# A nanobody against a RING-type domain: reading the interface

The target is a RING-type domain-containing protein from Bacteroidota, possibly just one domain of it: MLEIRPNCEHCNKDLPYNSEEAMICSFECTYCKECALELFENVCPSCSGNFIQRPIRPSFHLKKYPVSKERVFIPKNKNLTKQNTETYKNILPIKR

The binder is a nanobody (VHH), which starts as: EVQLVESGGGLVQAGGSLRLSCVASGITLSKYTNAWYRQPPGNERDWVATILRKNRNYADSVKGRFTVSRDNAKNTLYLQMNSLEPEDTATYYCWDYEYDIWGQGTLVTVSS

Predicted structure:
Amino acid sequence: MLEIRPNCEHCNKDLPYNSEEAMICSFECTYCKECALELFENVCPSCSGNFIQRPIRPSFHLKKYPVSKERVFIPKNKNLTKQNTETYKNILPIKR
Amino acid sequence: EVQLVESGGGLVQAGGSLRLSCVASGITLSKYTNAWYRQPPGNERDWVATILRKNRNYADSVKGRFTVSRDNAKNTLYLQMNSLEPEDTATYYCWDYEYDIWGQGTLVTVSS
Repeated sequence: MLEIRPNCEHCNKDLPYNSEEAMICSFECTYCKECALELFENVCPSCSGNFIQRPIRPSFHLKKYPVSKERVFIPKNKNLTKQNTETYKNILPIKR
Repeated sequence: EVQLVESGGGLVQAGGSLRLSCVASGITLSKYTNAWYRQPPGNERDWVATILRKNRNYADSVKGRFTVSRDNAKNTLYLQMNSLEPEDTATYYCWDYEYDIWGQGTLVTVSS
């Protein structure tokens, strides 16, 4: 089941279930739109995959299927990300 | 040489205000992520606030009382701290994403 995580891993912005700013990679690492698309240039710092906007779970399902409460806050820095970003940012996700 | 230098700390009574400054040299702050952290006496360094181009995010303990900003002309990061409480007592550090560097810190002491 898609895990709806509470925050951006880089900047700690709150990303509630209905946020239009939440971006996920294929391993469900969660970042805000600014971090994922502008800072990381659509290259996930962990898996090198692209990001997609997280789908919104309808609120009437949240009682039975609640959001995750696990807060992951691990800011990145450019030394950790620059080679990965430069390698993949100009390669279409399907070709990575 | 790339440096971050914090200033503006001091002794203030509870309910008071301070503005911290972090002056950068050798880098341009406006490009990337900057953050404020604080280290209370005898404790680990805690996150306070993060600033990006568009977004500003705050620890729950400081929301509504602290404001992070940048002045591009002065290449300076600011932390405006209002309604200070004794638990805000700490050494405050600024941090830069691009170079992964910290300043040496500025001490804030809030007396009751």

## The site

The nanobody meets three parts of the target: a loop from H10 to D14, a helical patch including E34, E38 and L39, and a stretch around K78. CDR1 lies by H10 and L39, CDR2 spans C11 and E34, and CDR3 reaches toward K78. Residues are numbered sequentially along each chain, not by an antibody scheme.

All structures and effects here come from computational prediction, so real binding may differ. Each design is compared with the parent sequence, meaning the best one so far, and mutations are always in the binder.

## CDR2 and CDR3 across the site

The first design combines N55E and N57M in CDR2, and computed binding goes down sharply. In the parent, N55 hydrogen-bonds to the target's K13 and E34, while N57 bonds to the backbone of C11 and rests against K13. The mutant cannot be placed reliably. Glutamate might be repelled by E34, and methionine lacks the amide, but the two effects cannot be separated.

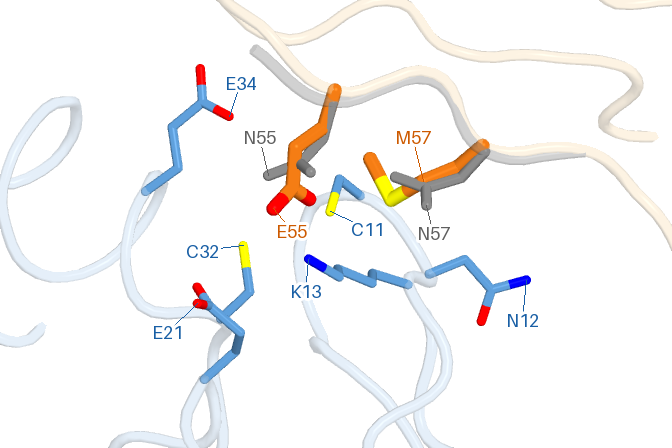
N55E and N57M overlaid on the parent's pose near target C11, K13 and E34, with old side chains gray, new ones orange and target residues blue. The close-ups each come from a single predicted structure, whose polar contacts are dashed; a bond that most other predictions lack is treated as absent in the text.

Y97H, in CDR3, is expected to hurt greatly. Y97 lies among the target's H10, L39, K76, N77 and K78, with a backbone hydrogen bond to K78 and another bond to T81. With histidine there is no dependable model of the complex. Its smaller, more polar ring may suit these partly nonpolar surroundings poorly.

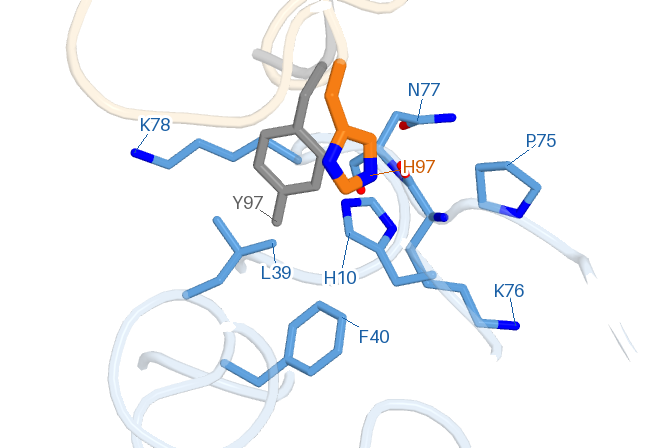
Y97H overlaid on the parent's pose, with target H10, L39 and K76 to K78.

With N55R, predicted affinity is far lower. Arginine might seem a natural partner for the target's E34, yet no clear binding geometry replaces the parent's hydrogen bonds. The side chain may be too long for this spot, and it brings positive charge toward the target's K13.

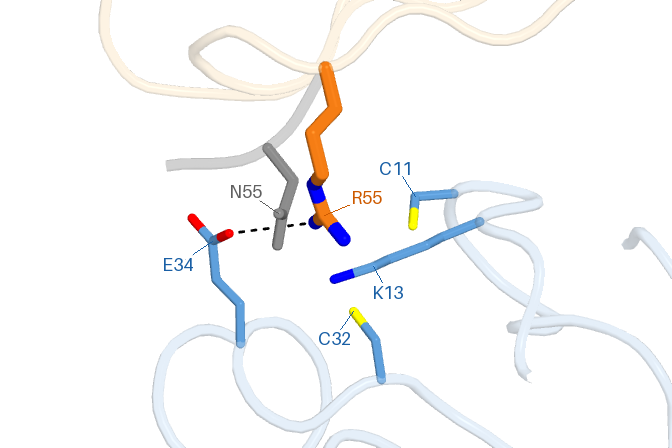
N55R beside target K13 and E34.

Pairing N55T with Y97I is computed to be strongly unfavorable. Threonine replaces the amide that bonds to the target's K13 and E34, and isoleucine replaces the ring lying between H10 and K78. The binder's position becomes uncertain, and either mutation could be responsible.

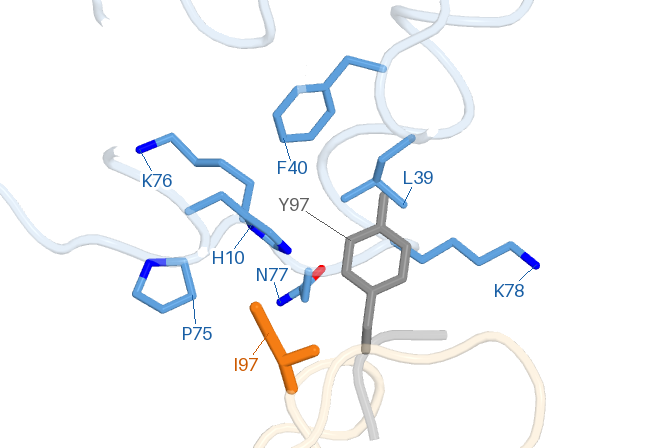
Y97I among target H10, L39 and P75 to K78.

N55W is predicted to impair binding severely. A large indole takes the place of the small amide bridging the target's K13 and E34, and the prediction settles on no clear arrangement. Together with arginine, this suggests little room at position 55.

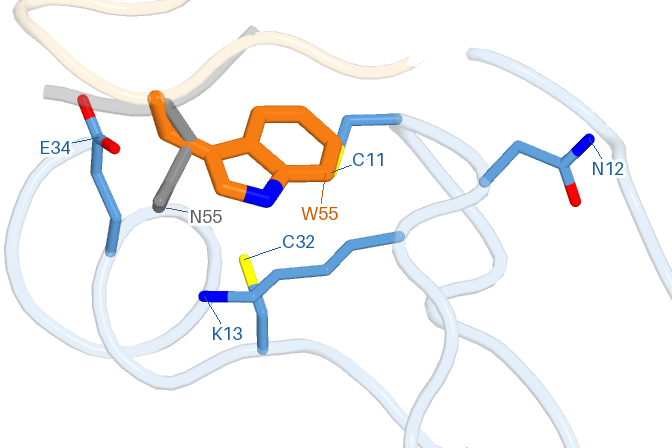
N55W overlaid on the parent's pose, near target K13 and E34.

Computed binding also falls steeply with N57W, which leaves the complex poorly defined. Tryptophan probably cannot reproduce asparagine's hydrogen bond to the target's C11 backbone while fitting beside K13. Backbone partners demand a polar group at just the right distance and angle.

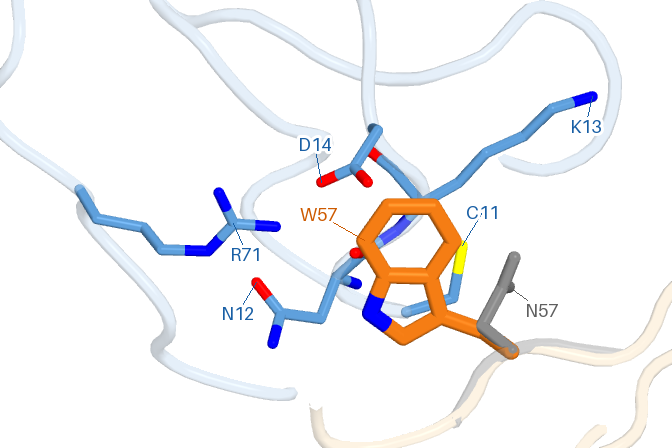
N57W overlaid on the parent's pose, along target C11 to D14.

For E98F in CDR3, predicted affinity is much lower. E98 rests against the target's K78, whereas the phenylalanine version yields no trustworthy contacts. Losing a negative charge beside a lysine is a plausible cost, as is the added bulk.

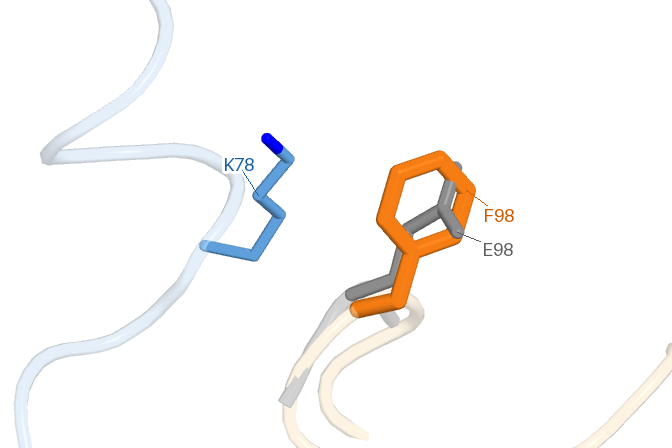
E98F next to target K78.

T50W together with Y97S is expected to hurt badly. In CDR2, the small T50 sits against the target's C11, where tryptophan could crowd the interface. Serine, meanwhile, removes the ring that touches H10 and L39. With no reliable structure, the blame cannot be divided.

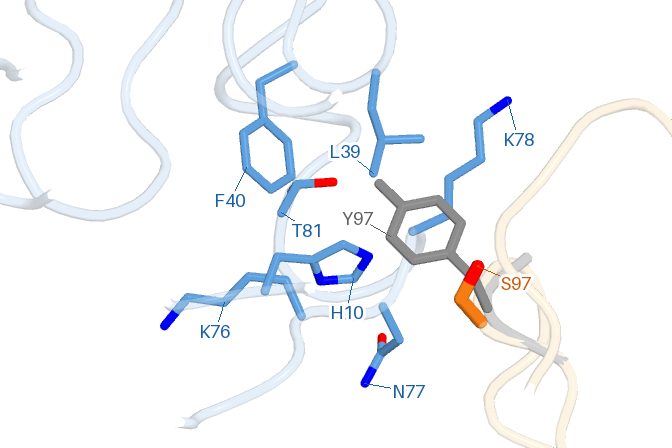
Y97S overlaid on the parent's pose, with target H10, L39, K78 and T81.

The combination of N55G and Y97V is predicted to improve binding. G55 keeps the backbone hydrogen bond to the target's E34 but gives up asparagine's side-chain bonds. V97 drops all of tyrosine's contacts and instead touches the target's P75, as the binder's W95 now does too. The binder's Y32 trades its bond to K78 for one to the K76 backbone and gains contact with H10, while the binder's D100 leaves N77.

Proline offers a nonpolar surface that should suit valine and tryptophan, although this design alone cannot credit either mutation. Both are carried into the new parent sequence.

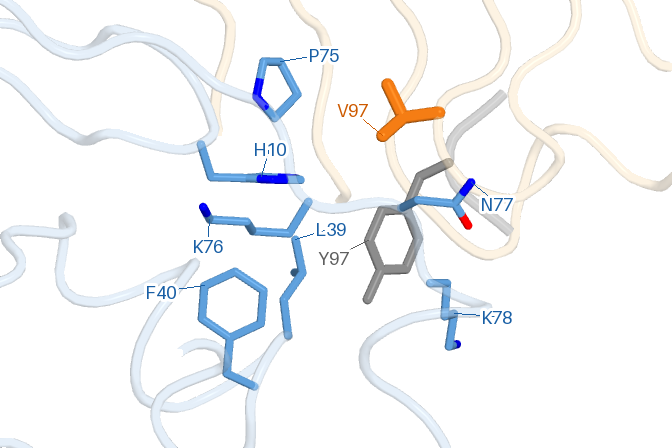
Y97V with target H10, L39 and P75 to K78.

## CDR3 and the stretch around K78

With E98D, computed binding goes up. Glutamate only rested against the target's K78. Aspartate keeps that contact, bonds to the K78 backbone, and uses its own backbone to bond with N77 and N79. The shorter acid may let CDR3 settle closer while keeping its charge near the lysine. Although the binder's Y32 loses its contacts with H10 and K76, E98D joins the parent sequence.

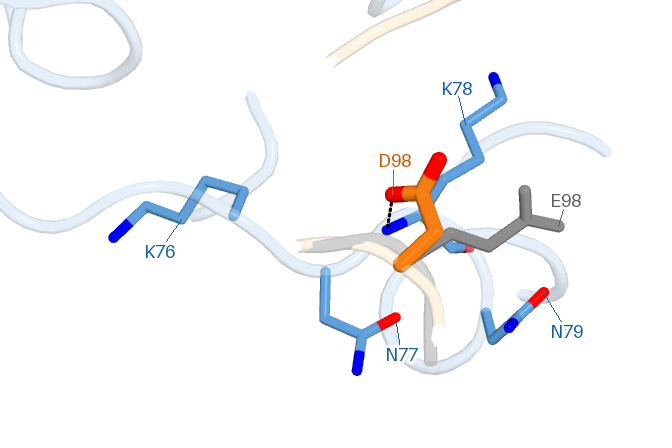
E98D alongside target K76 to N79.

Predicted affinity is far lower for K54T with D98R, and the binder has no well-defined placement. In CDR2, threonine removes the salt bridge between K54 and the target's E38. In CDR3, arginine puts a positive charge where aspartate lay against K78. Either change in charge could explain the result.

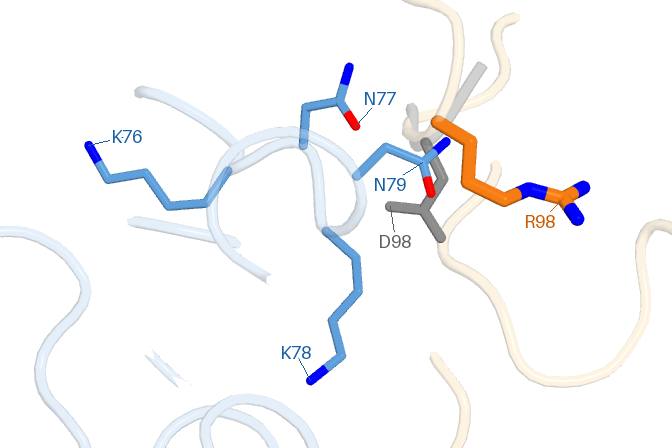
D98R overlaid on the parent's pose, beside target K76 to N79.

## CDR2 against C11 and the helix

L52H is computed to be highly unfavorable. The parent's leucine nestles against the target's C11, E34 and C35, while the histidine version gives no credible complex. A flat, polar ring probably fits the nonpolar surface of the cysteines less well.

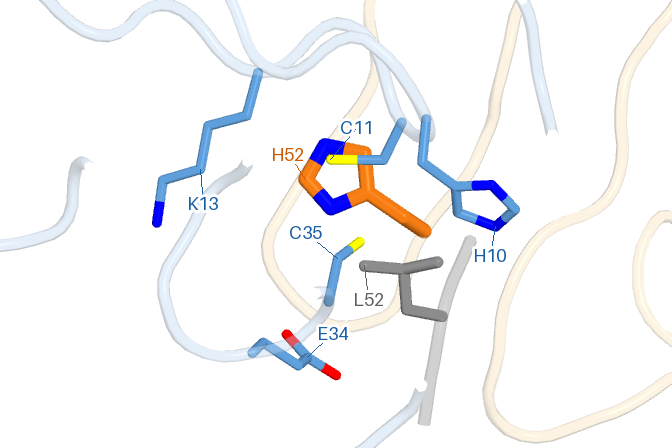
L52H near target C11, E34 and C35.

L52P is likewise expected to hurt greatly, again with no clear structure. Proline is nonpolar, but it lacks leucine's reach toward the target's C11 and C35 and constrains the backbone. That could disturb the binder's residues 53 to 55, whose backbone bonds to E34.

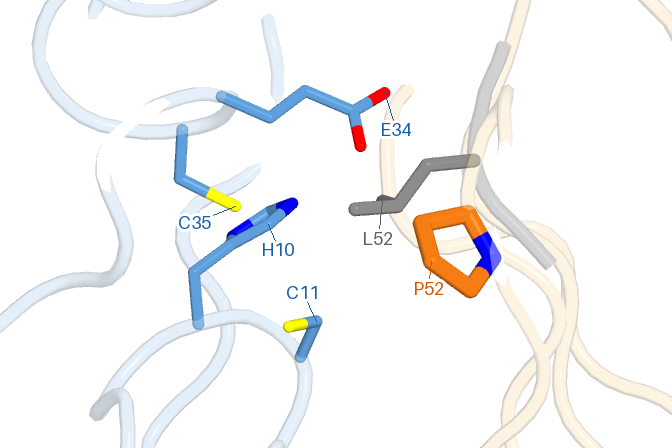
L52P near target H10, C11, E34 and C35.

Under G55N, which restores the starting residue, computed binding goes down. Asparagine keeps the backbone hydrogen bond to the target's E34 and even adds one from its side chain, so the contacts do not explain the decline. Perhaps the loop prefers a backbone shape that glycine adopts most easily, which would also fit the earlier results at 55. This single mutation shows that glycine is favored in its own right in this parent.

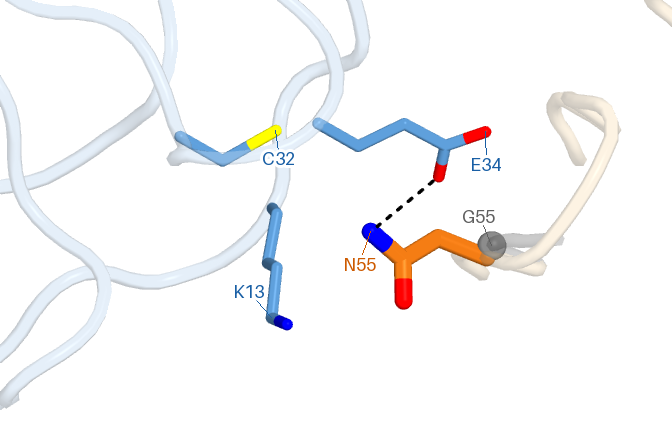
G55N beside target K13, C32 and E34.

## CDR1 and the neighboring loops

Y32F, in CDR1, leaves predicted affinity about the same. Both rings lie against the target's L39, and tyrosine has no hydrogen bond to the target in this parent, so its hydroxyl appears dispensable. The parent sequence keeps Y32.

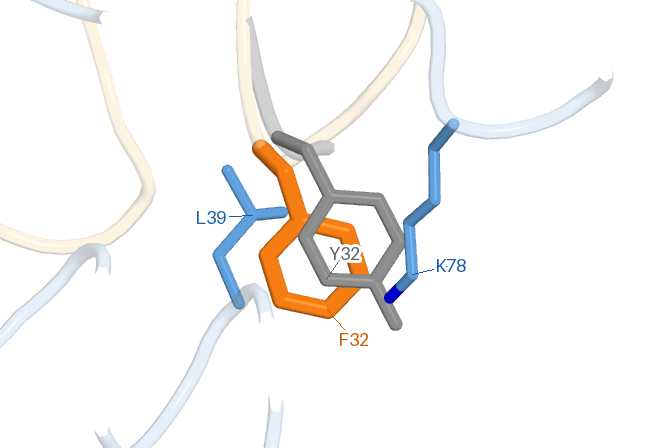
Y32F with target L39 and K78.

V97T is predicted to impair binding. Threonine has nearly the shape of valine and still touches the target's P75, but it replaces a methyl group with a hydroxyl. That hydroxyl finds no bonding partner on the target, which suggests that the proline is better matched by a nonpolar surface.

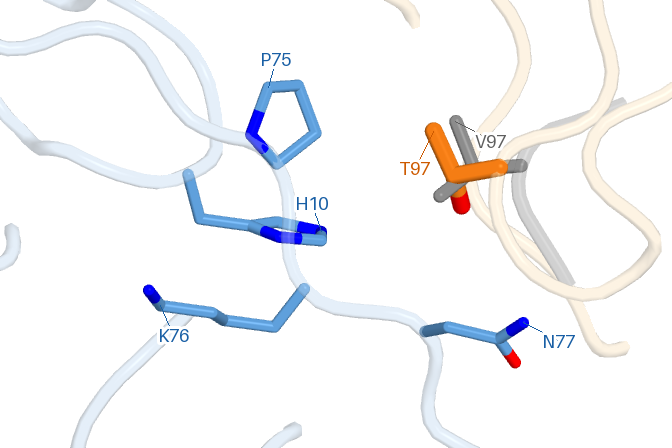
V97T near target H10 and P75 to N77.

Computed binding drops a long way with T33D. The parent's threonine both hydrogen-bonds to the target's H10 and rests against it, whereas aspartate leaves the binder's placement in doubt. An acid can pair with histidine, but this spot may need threonine's neutral hydroxyl and methyl group.

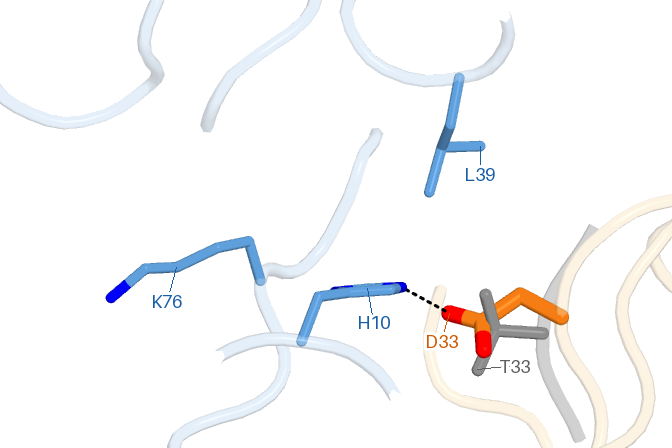
T33D beside target H10, L39 and K76.

Y32H is expected to help. Tyrosine touched the target's L39, yet histidine makes no lasting contact with the target. In CDR3, D100 regains its contact with N77, and D98 exchanges its earlier hydrogen bonds for a backbone-to-backbone bond with K78. The smaller ring may let CDR3 shift, but the contacts offer no clear explanation for the gain. Y32H enters the parent sequence.

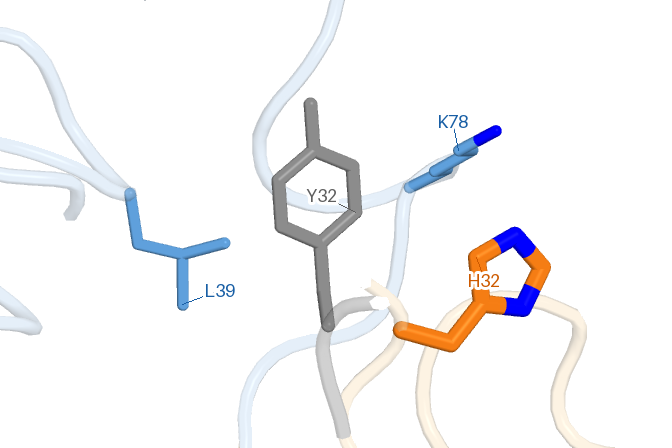
Y32H with target L39 and K78.

Combining L52I with N57L is computed to be very unfavorable, and no reliable complex emerges. Isoleucine branches closer to the backbone than the leucine lying against the target's C11 and E34. Leucine at 57 resembles asparagine in size but cannot make its bond to the C11 backbone. Neither mutation can be blamed alone.

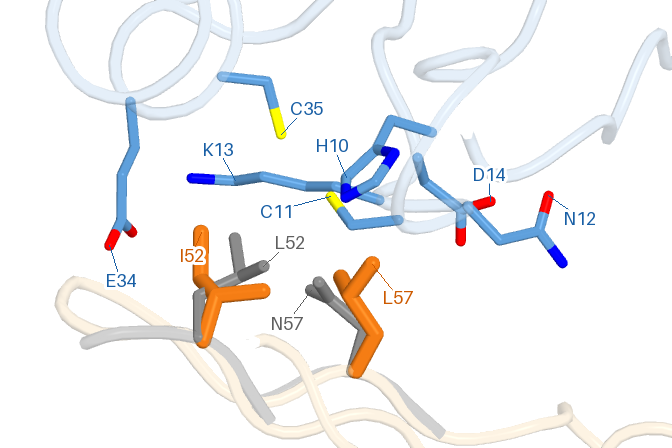
L52I and N57L overlaid on the parent's pose, with target C11, K13, E34 and C35.

## The whole interface

The best design carries Y32H, N55G, Y97V and E98D. Its predicted affinity is far higher than that of the starting nanobody, and its interface is modelled with confidence.

Its sequence is: EVQLVESGGGLVQAGGSLRLSCVASGITLSKHTNAWYRQPPGNERDWVATILRKGRNYADSVKGRFTVSRDNAKNTLYLQMNSLEPEDTATYYCWDVDYDIWGQGTLVTVSS

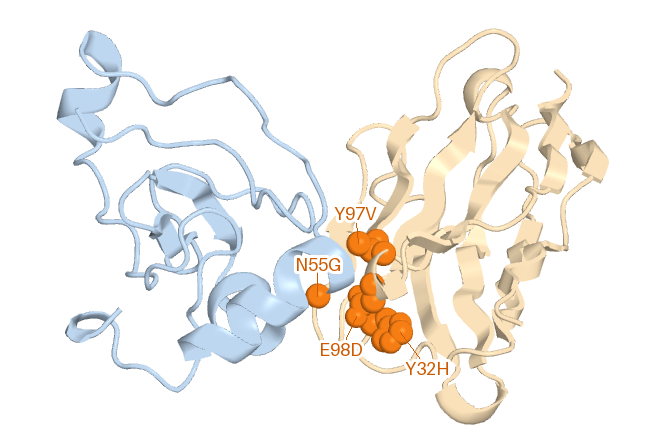
The whole final complex, with the target pale blue, the binder pale orange and side chains that differ from the start as orange spheres.

Against the target's H10 to K13, the predictions favor modest side chains: threonine at binder position 33 to bond with H10, leucine at 52 against C11, and asparagine at 57 to reach the C11 backbone. T50 also touches C11, though it was changed only alongside another mutation. The framework adds W47 against N12 and F73, and a salt bridge from K63 to D14. Neither was varied, nor was the binder's D60, which puts a like charge close to D14.

At the helix, the binder's backbone at 53 to 55 holds the target's E34, with glycine preferred at 55, and K54 pairs with E38. Along the target's P75 to K78, the predictions favor nonpolar valine at 97, which shares P75 with W95, and a short acid at 98 beside K78, with D100 against N77. Histidine is preferred at 32 even without a steady contact.

The predictions argue against bulky residues at 55, 57 and 98, histidine or proline at 52, an acid at 33, and a polar replacement for V97. An extra hydrogen bond does not guarantee higher predicted affinity here, and every mutation carried forward makes a side chain smaller.